Substitutions in a minibinder against an Xre/MbcA/ParS-like antitoxin domain

An arginine, lying beside a stretch of mostly nonpolar helix surface, is the most distinctive residue of the site considered here. The target is an antitoxin Xre/MbcA/ParS-like toxin-binding domain-containing protein from Alphaproteobacteria, and the binder has 63 residues in three helices. All structures and changes in binding are computed predictions, not observations.

Target sequence: MTSGQFSQNPRATEVALKAYRNIADNWALPARQAAALADMSPGKWRGARRPNYRGRINVDQMLRLSALIGIYRSLELYFNTPIARSWILLPNQGPLFLGAKPLDVMIADGLPALLTTRQYLDNCLDGQ

Starting binder: MTLLEQLKNALKKYTDKKIRRILYEEIIDLLKFAAEEDDDDDEEFKEIIEKFKKFAKEKLGID

Backbone model:
């Protein structure tokens, strides 16, 4: 058994994966893009998407899921449901995305993009 | 490598101060979430949180 995974708290992993399955469905993410967003191979995501998944995820993957859950919550609070669920797929002219889709930027830039997007949306909610 | 060491390494990986601050807070939130999911005994995650905060303050200047 290799160290460096959330193996010591499988409940936190399962709760995060359950949340992300729901998020991927609500955002209507194609399987390949849902996998890439979480830094998973397509094969790993096919397994992890199933409710009975017992595999492990590493720290980077867990941090990505945590950030994505936060982004999802902020979008649902800030927008009505149709906009909240389409936001990640729509070209965005803001300074973080410069006309690209948030999904594409997050896949390309990984955890830093997820983190800055979460902070950006939190600031929008706080009137920053 | 232990969970604590991985979290320290994740924080050190990013030298940009803005990203590092955001990541620090995300890691704290993740550890608190993990502690809450173990209602029987969360002392292990509380200890990890305290050690991680000490590392961040003493080695990276993050409060």
């Amino acid at each position: 058994m290799t160290s460096g995974q959330f193996s010591q708290n499988p409940r936190a992993t399962e709760v995060a994966l359950k949340a992300y399955r729901n998020i991927a469905d609500n955002w209507a993410l194609p399987a390949r893009q849902a996998a890439a967003l979480a830094d998973m191979s397509p094969g790993k995501w096919r397994g992890a998407r199933r409710p009975n998944y017992r595999g492990r995820i590493n720290v980077d993957q867990m941090l990505r899921l945590s950030a994505l859950i936060g982004i999802y919550r902020s979008l649902e609070l800030y927008f009505n449901t149709p906009i909240a669920r389409s936001w990640i797929l729509l070209p965005n002219q803001g300074p973080l995305f410069l006309g690209a889709k948030p999904l594409d930027v997050m896949i390309a830039d990984g955890l830093p993009a997820l983190l800055t997007t979460r902070q950006y949306l939190d600031n929008c909610l706080d009137g920053q | 490598m232990t969970l604590l060491e991985q979290l320290k390494n994740a924080l050190k990986k990013y030298t940009d101060k803005k990203i590092r601050r955001i990541l620090y807070e995300e890691i704290i939130d993740l550890l608190k979430f993990a502690a809450e999911e173990d209602d029987d005994d969360d002392e292990e995650f509380k200890e990890i949180i305290e050690k991680f905060k000490k590392f961040a303050k003493e080695k990276l200047g993050i409060d």

Each variant is built on and compared with the baseline, the best design so far. Substitutions are always in the binder, and target residues are identified as such.

The first variant combines Y14H, at a loop residue resting on target P112, with L23F, at a helix 2 residue against target L63 and L115. It ranks far lower, and no reliable complex is predicted. The rigid phenyl ring may crowd the two leucines, although either substitution could be responsible.

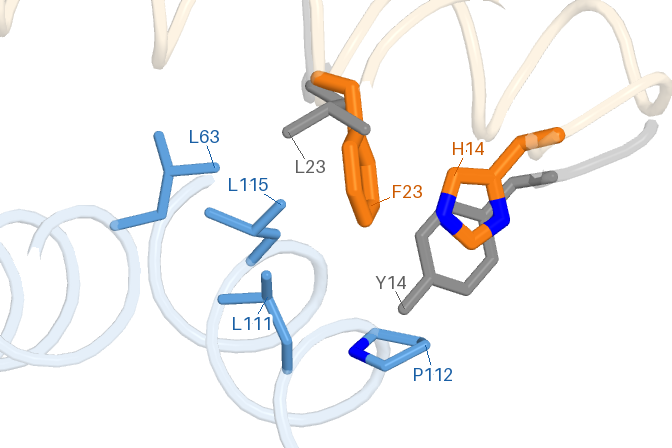
L23F and Y14H near target L63, L111, P112 and L115, with old side chains gray, new ones orange and target residues blue. Only one of the repeated predictions is pictured each time, with dashes for its possible hydrogen bonds; a bond that most other predictions lack is treated as absent in the text.

L7I, Y14L and I22N alter residues that respectively graze target V59, rest on P112, and lie across L115, T116 and Q119. This variant is greatly inferior by the score and also lacks a dependable pose. Placing a polar amide against target L115 is one plausible cost.

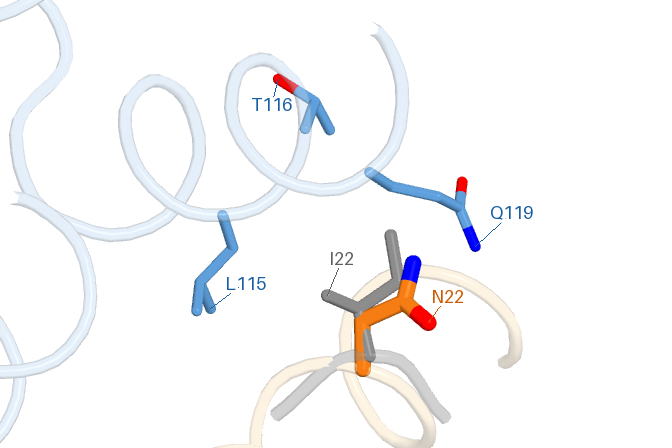
I22N with target L115, T116 and Q119, the variant overlaid on the earlier design's pose.

Y14F, E26A and A34V are tested together. Besides the Y14 contact with target P112, they involve the hydrogen bonds of E26 to target S66 and the A67 backbone, its salt bridge with R118, and a backbone hydrogen bond from A34 to target N9. The variant comes out far behind in the prediction. The binder shifts, F14 meets target L111 and P112, and V34 meets A12. A26 cannot make the polar bonds, which probably matters even though binder D29 now pairs with target R118.

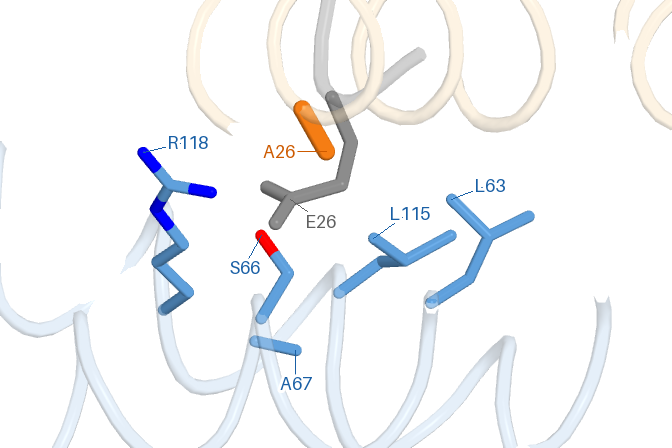
E26A among target L63, S66, A67, L115 and R118.

The next variant carries I27M, A34W and D38W. I27 contacts target L63, while A34 and the loop residue D38 border target N9. These substitutions are expected to reduce affinity sharply. No convincing pose emerges, perhaps because two tryptophans are too bulky beside the target's N-terminal loop.

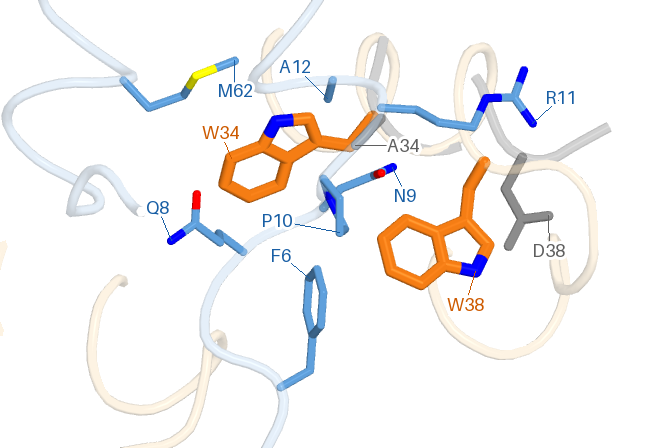
A34W and D38W beside target F6, Q8, N9, R11 and A12.

I19V and L23M change the helix 2 residues that sit against target P112 and against L63 and L115, respectively. The pair ranks much lower. V19 scarcely reaches target P112, and M23 trades L63 for L111, suggesting a looser fit over this nonpolar patch.

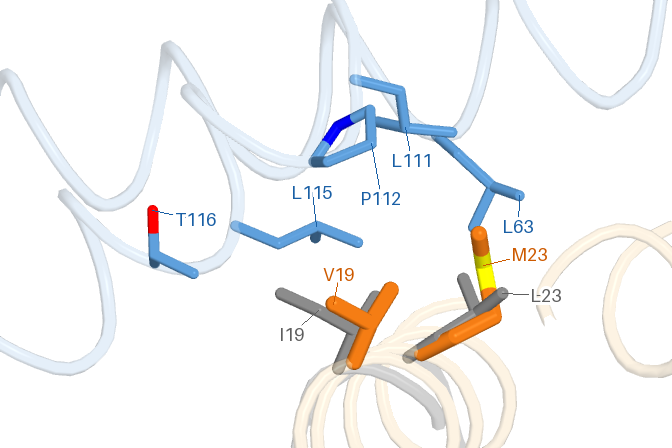
L23M and I19V facing target L63, L111, P112 and L115.

L3V, K18A and L30M follow. L3 touches target F6, K18 brushes Q119, and L30 lies against F6, M62 and L63. By the score, the variant is far inferior. V3 and M30 keep the same partners and A18 loses only a marginal one, so the contacts do not explain the drop.

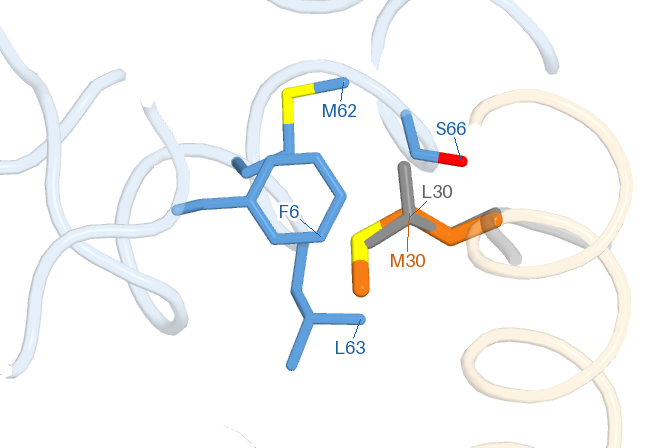
L30M with target F6, M62, L63 and S66.

A10S modifies a helix 1 residue just within reach of target L63, and F33Y adds a hydroxyl to the ring covering target A12 and V15. The variant ranks lower. S10 remains peripheral, Y33 has no stable contact, and the grip of binder L23 and E26 on the target loosens. The hydroxyl of Y33 may be poorly suited to such a nonpolar surface.

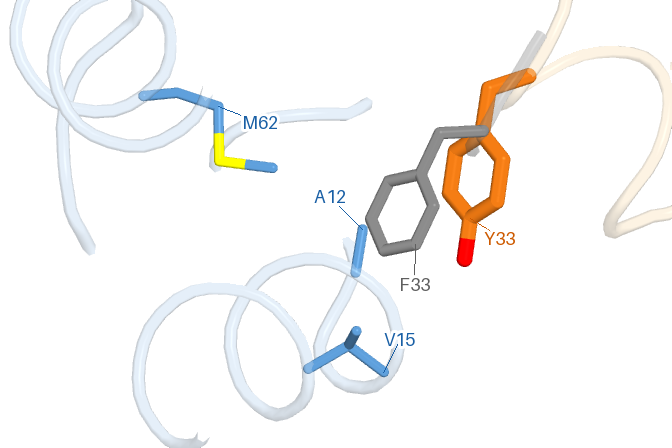
F33Y near target A12, V15 and M62.

D29F, L30F and I48M involve two residues without lasting target contacts, D29 and I48, and one, L30, that lies on target F6, M62 and L63. The variant comes out ahead in the prediction and becomes the baseline. In a shifted pose, F29 covers target I69 and G70, F30 fits among A12, A16, M62 and S66, and M48 grazes N9. Binder F33 now reaches target A19. Small target side chains likely leave room for the rings to bury nonpolar surface, though no substitution is tested alone.

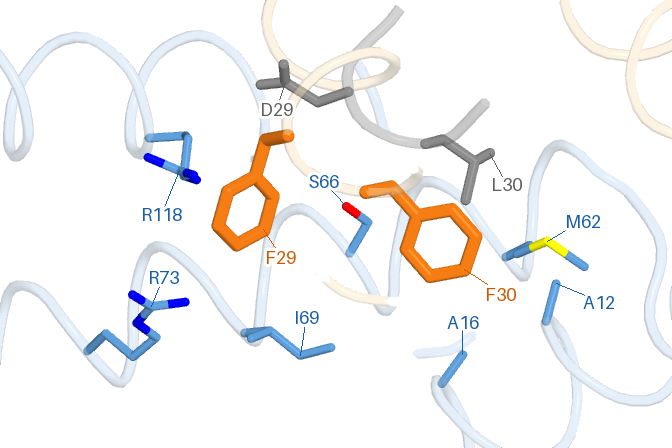
L30F and D29F with target A12, A16, M62, S66, I69 and R73.

On this baseline, A10V, D42N and F45Y alter a residue skimming target L63, one with no steady contact, and a helix 3 ring set against target N9, R11 and A12. A large reduction in affinity is expected. V10 and N42 add little, Y45 only brushes target N9, and binder L23 and E44 lose their contacts with target L63 and N9. Helix 3 seems less well seated, but the tyrosine need not be the cause.

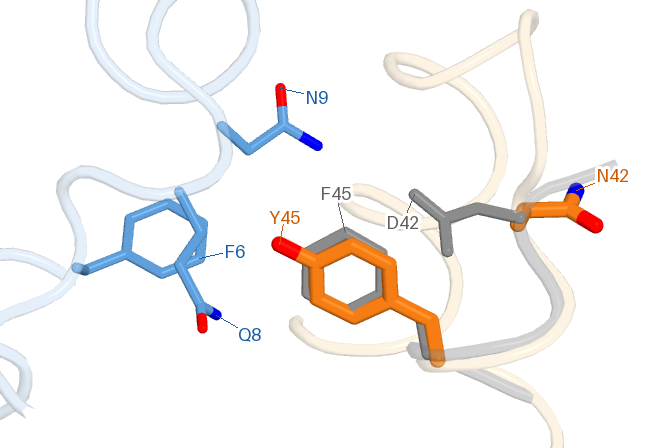
F45Y and D42N near target F6, Q8 and N9, with the old binder overlaid on the new pose.

Q6N, A10Y and E44R replace residues that respectively touch target V59, skim L63 and hydrogen-bond to N9. The combination ranks far lower. N6 stays on target V59, and Y10 reaches V59, L63 and L111 and hydrogen-bonds to D60, but R44 makes no lasting contact. Binder L23 again leaves target L63, as with every replacement of A10, so extra bulk there may disturb neighboring packing.

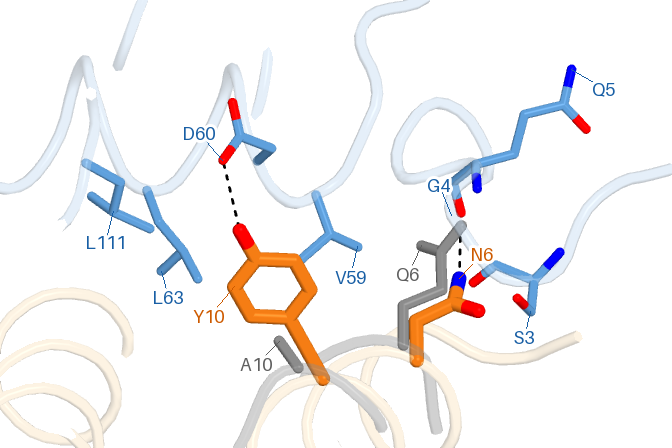
Q6N and A10Y near target G4, V59, D60, L63 and L111.

Y14M and I19M are then paired. In the baseline, Y14 rests on target L111 and P112, while I19 only grazes P112, L115 and T116. The variant is superior by the score, and both substitutions are carried forward. M14 has no steady contact, whereas M19 settles on target P112 and L115. The longer, flexible side chain at position 19 probably reaches this patch more easily.

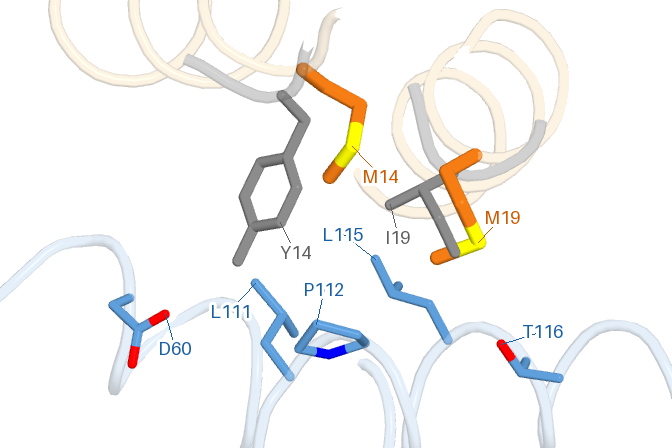
I19M and Y14M with target L111, P112, L115 and T116.

Q6L, F33W and F45Y come next. Q6 touches target V59 and hydrogen-bonds to the backbone of G4 and F6, F33 covers target V15, A19 and I69, and F45 lies on N9, R11 and A12. The variant ranks about level, and the baseline is retained. L6 gives up the hydrogen bonds, W33 adds target A16 as binder F30 loses it, and Y45 bonds to the backbone of target A12. Gains and losses may cancel.

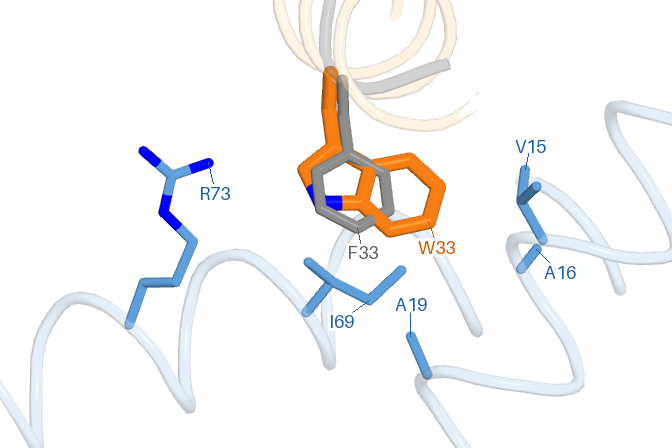
F33W among target V15, A16, A19, I69 and R73.

I28V, at a residue with no steady target contact, accompanies another test of F33W at the ring covering target V15, A19 and I69. This pair comes out behind in the prediction. V28 stays off the target, and W33 keeps only target I69. The fit of tryptophan here appears to depend on the accompanying substitutions.

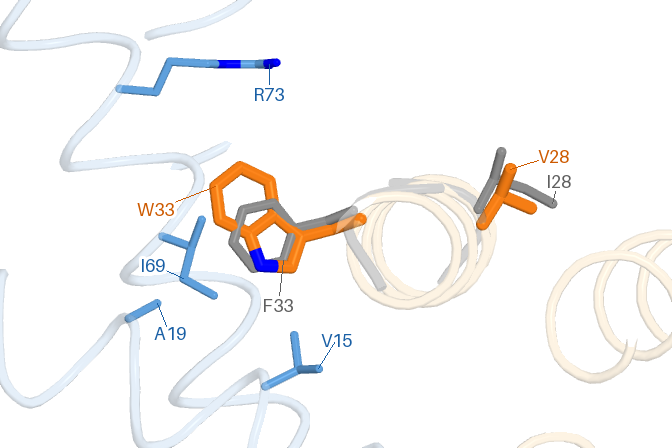
F33W and I28V, shown with target V15, A19, I69 and R73.

F30Q replaces the ring lodged among target A12, A16, M62 and S66, and E44K reverses the charge of a residue hydrogen-bonded to target N9. Together they are expected to reduce affinity greatly, and no trustworthy pose is found. A polar amide likely suits this largely nonpolar hollow poorly, and lysine may be unwelcome near target R11.

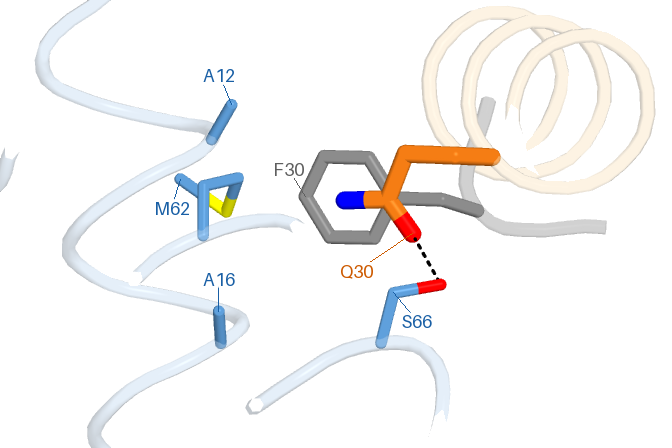
F30Q with target A12, A16, M62 and S66.

F29Y modifies the ring on target I69, G70 and R73, while D41W replaces a loop residue salt-bridged to target R11. The variant is inferior by the score. Y29 exchanges target R73 for R118, and W41 lies against R11 without pairing its charge. The lost salt bridge or the altered ring contacts could account for the decline.

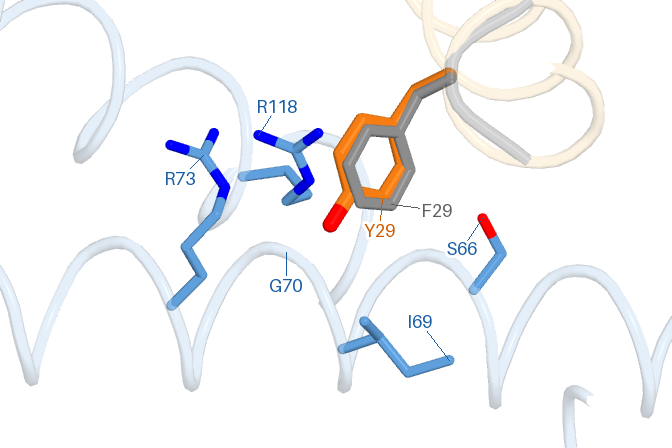
F29Y near target S66, I69, G70, R73 and R118.

F30G and F45M remove the rings that contact target A12, A16, M62 and S66 and target N9, R11 and A12, respectively. The result ranks far lower. G30 hardly meets target S66, and M45 only skims N9. Glycine presumably leaves the hollow empty and may also destabilize helix 2.

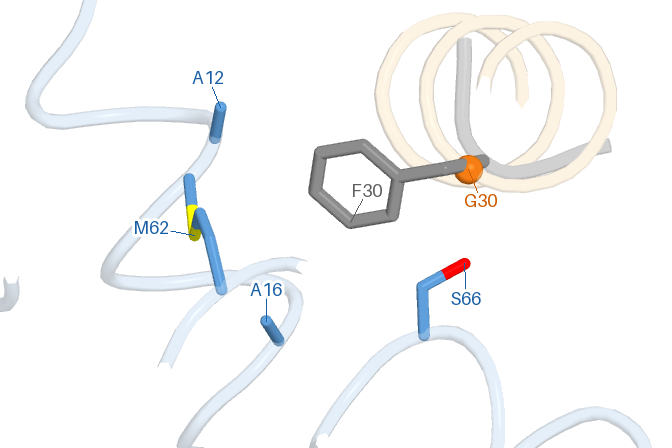
F30G facing target A12, A16, M62 and S66.

The best design overall carries Y14M, I19M, D29F, L30F and I48M. It ranks far higher than the starting binder, and its interface is predicted with confidence.

Final binder: MTLLEQLKNALKKMTDKKMRRILYEEIIFFLKFAAEEDDDDDEEFKEMIEKFKKFAKEKLGID

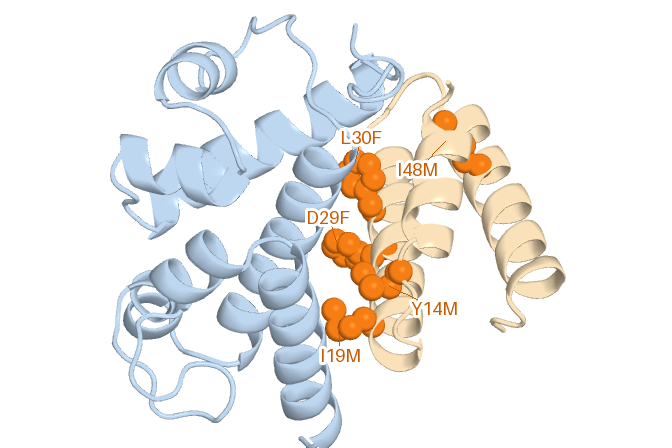
The whole final complex, with the target pale blue, the binder pale orange and side chains that differ from the start as orange spheres.

For this target, the predictions favor an interface carried mainly by helix 2, although the share of each position is inferred from grouped substitutions. Phenylalanines at binder positions 29, 30 and 33 cover the surface formed by target A12, V15, A16, A19, M62, I69 and G70. Aliphatic M19, I22 and L23 fit around target L63, P112 and L115, and E26 supplies a carboxylate for target S66 and R118. At the edges, binder Q6 bonds to the target's N-terminal backbone, F45 rests on target N9, R11 and A12, and acidic D38, D41 and E44 engage target R11 or N9. The predictions argue against small or polar residues at binder position 30, shortening the side chains at 19 or 26, asparagine at 22, anything larger than alanine at 10, tryptophans at 34 and 38 together, and positive charge at 44.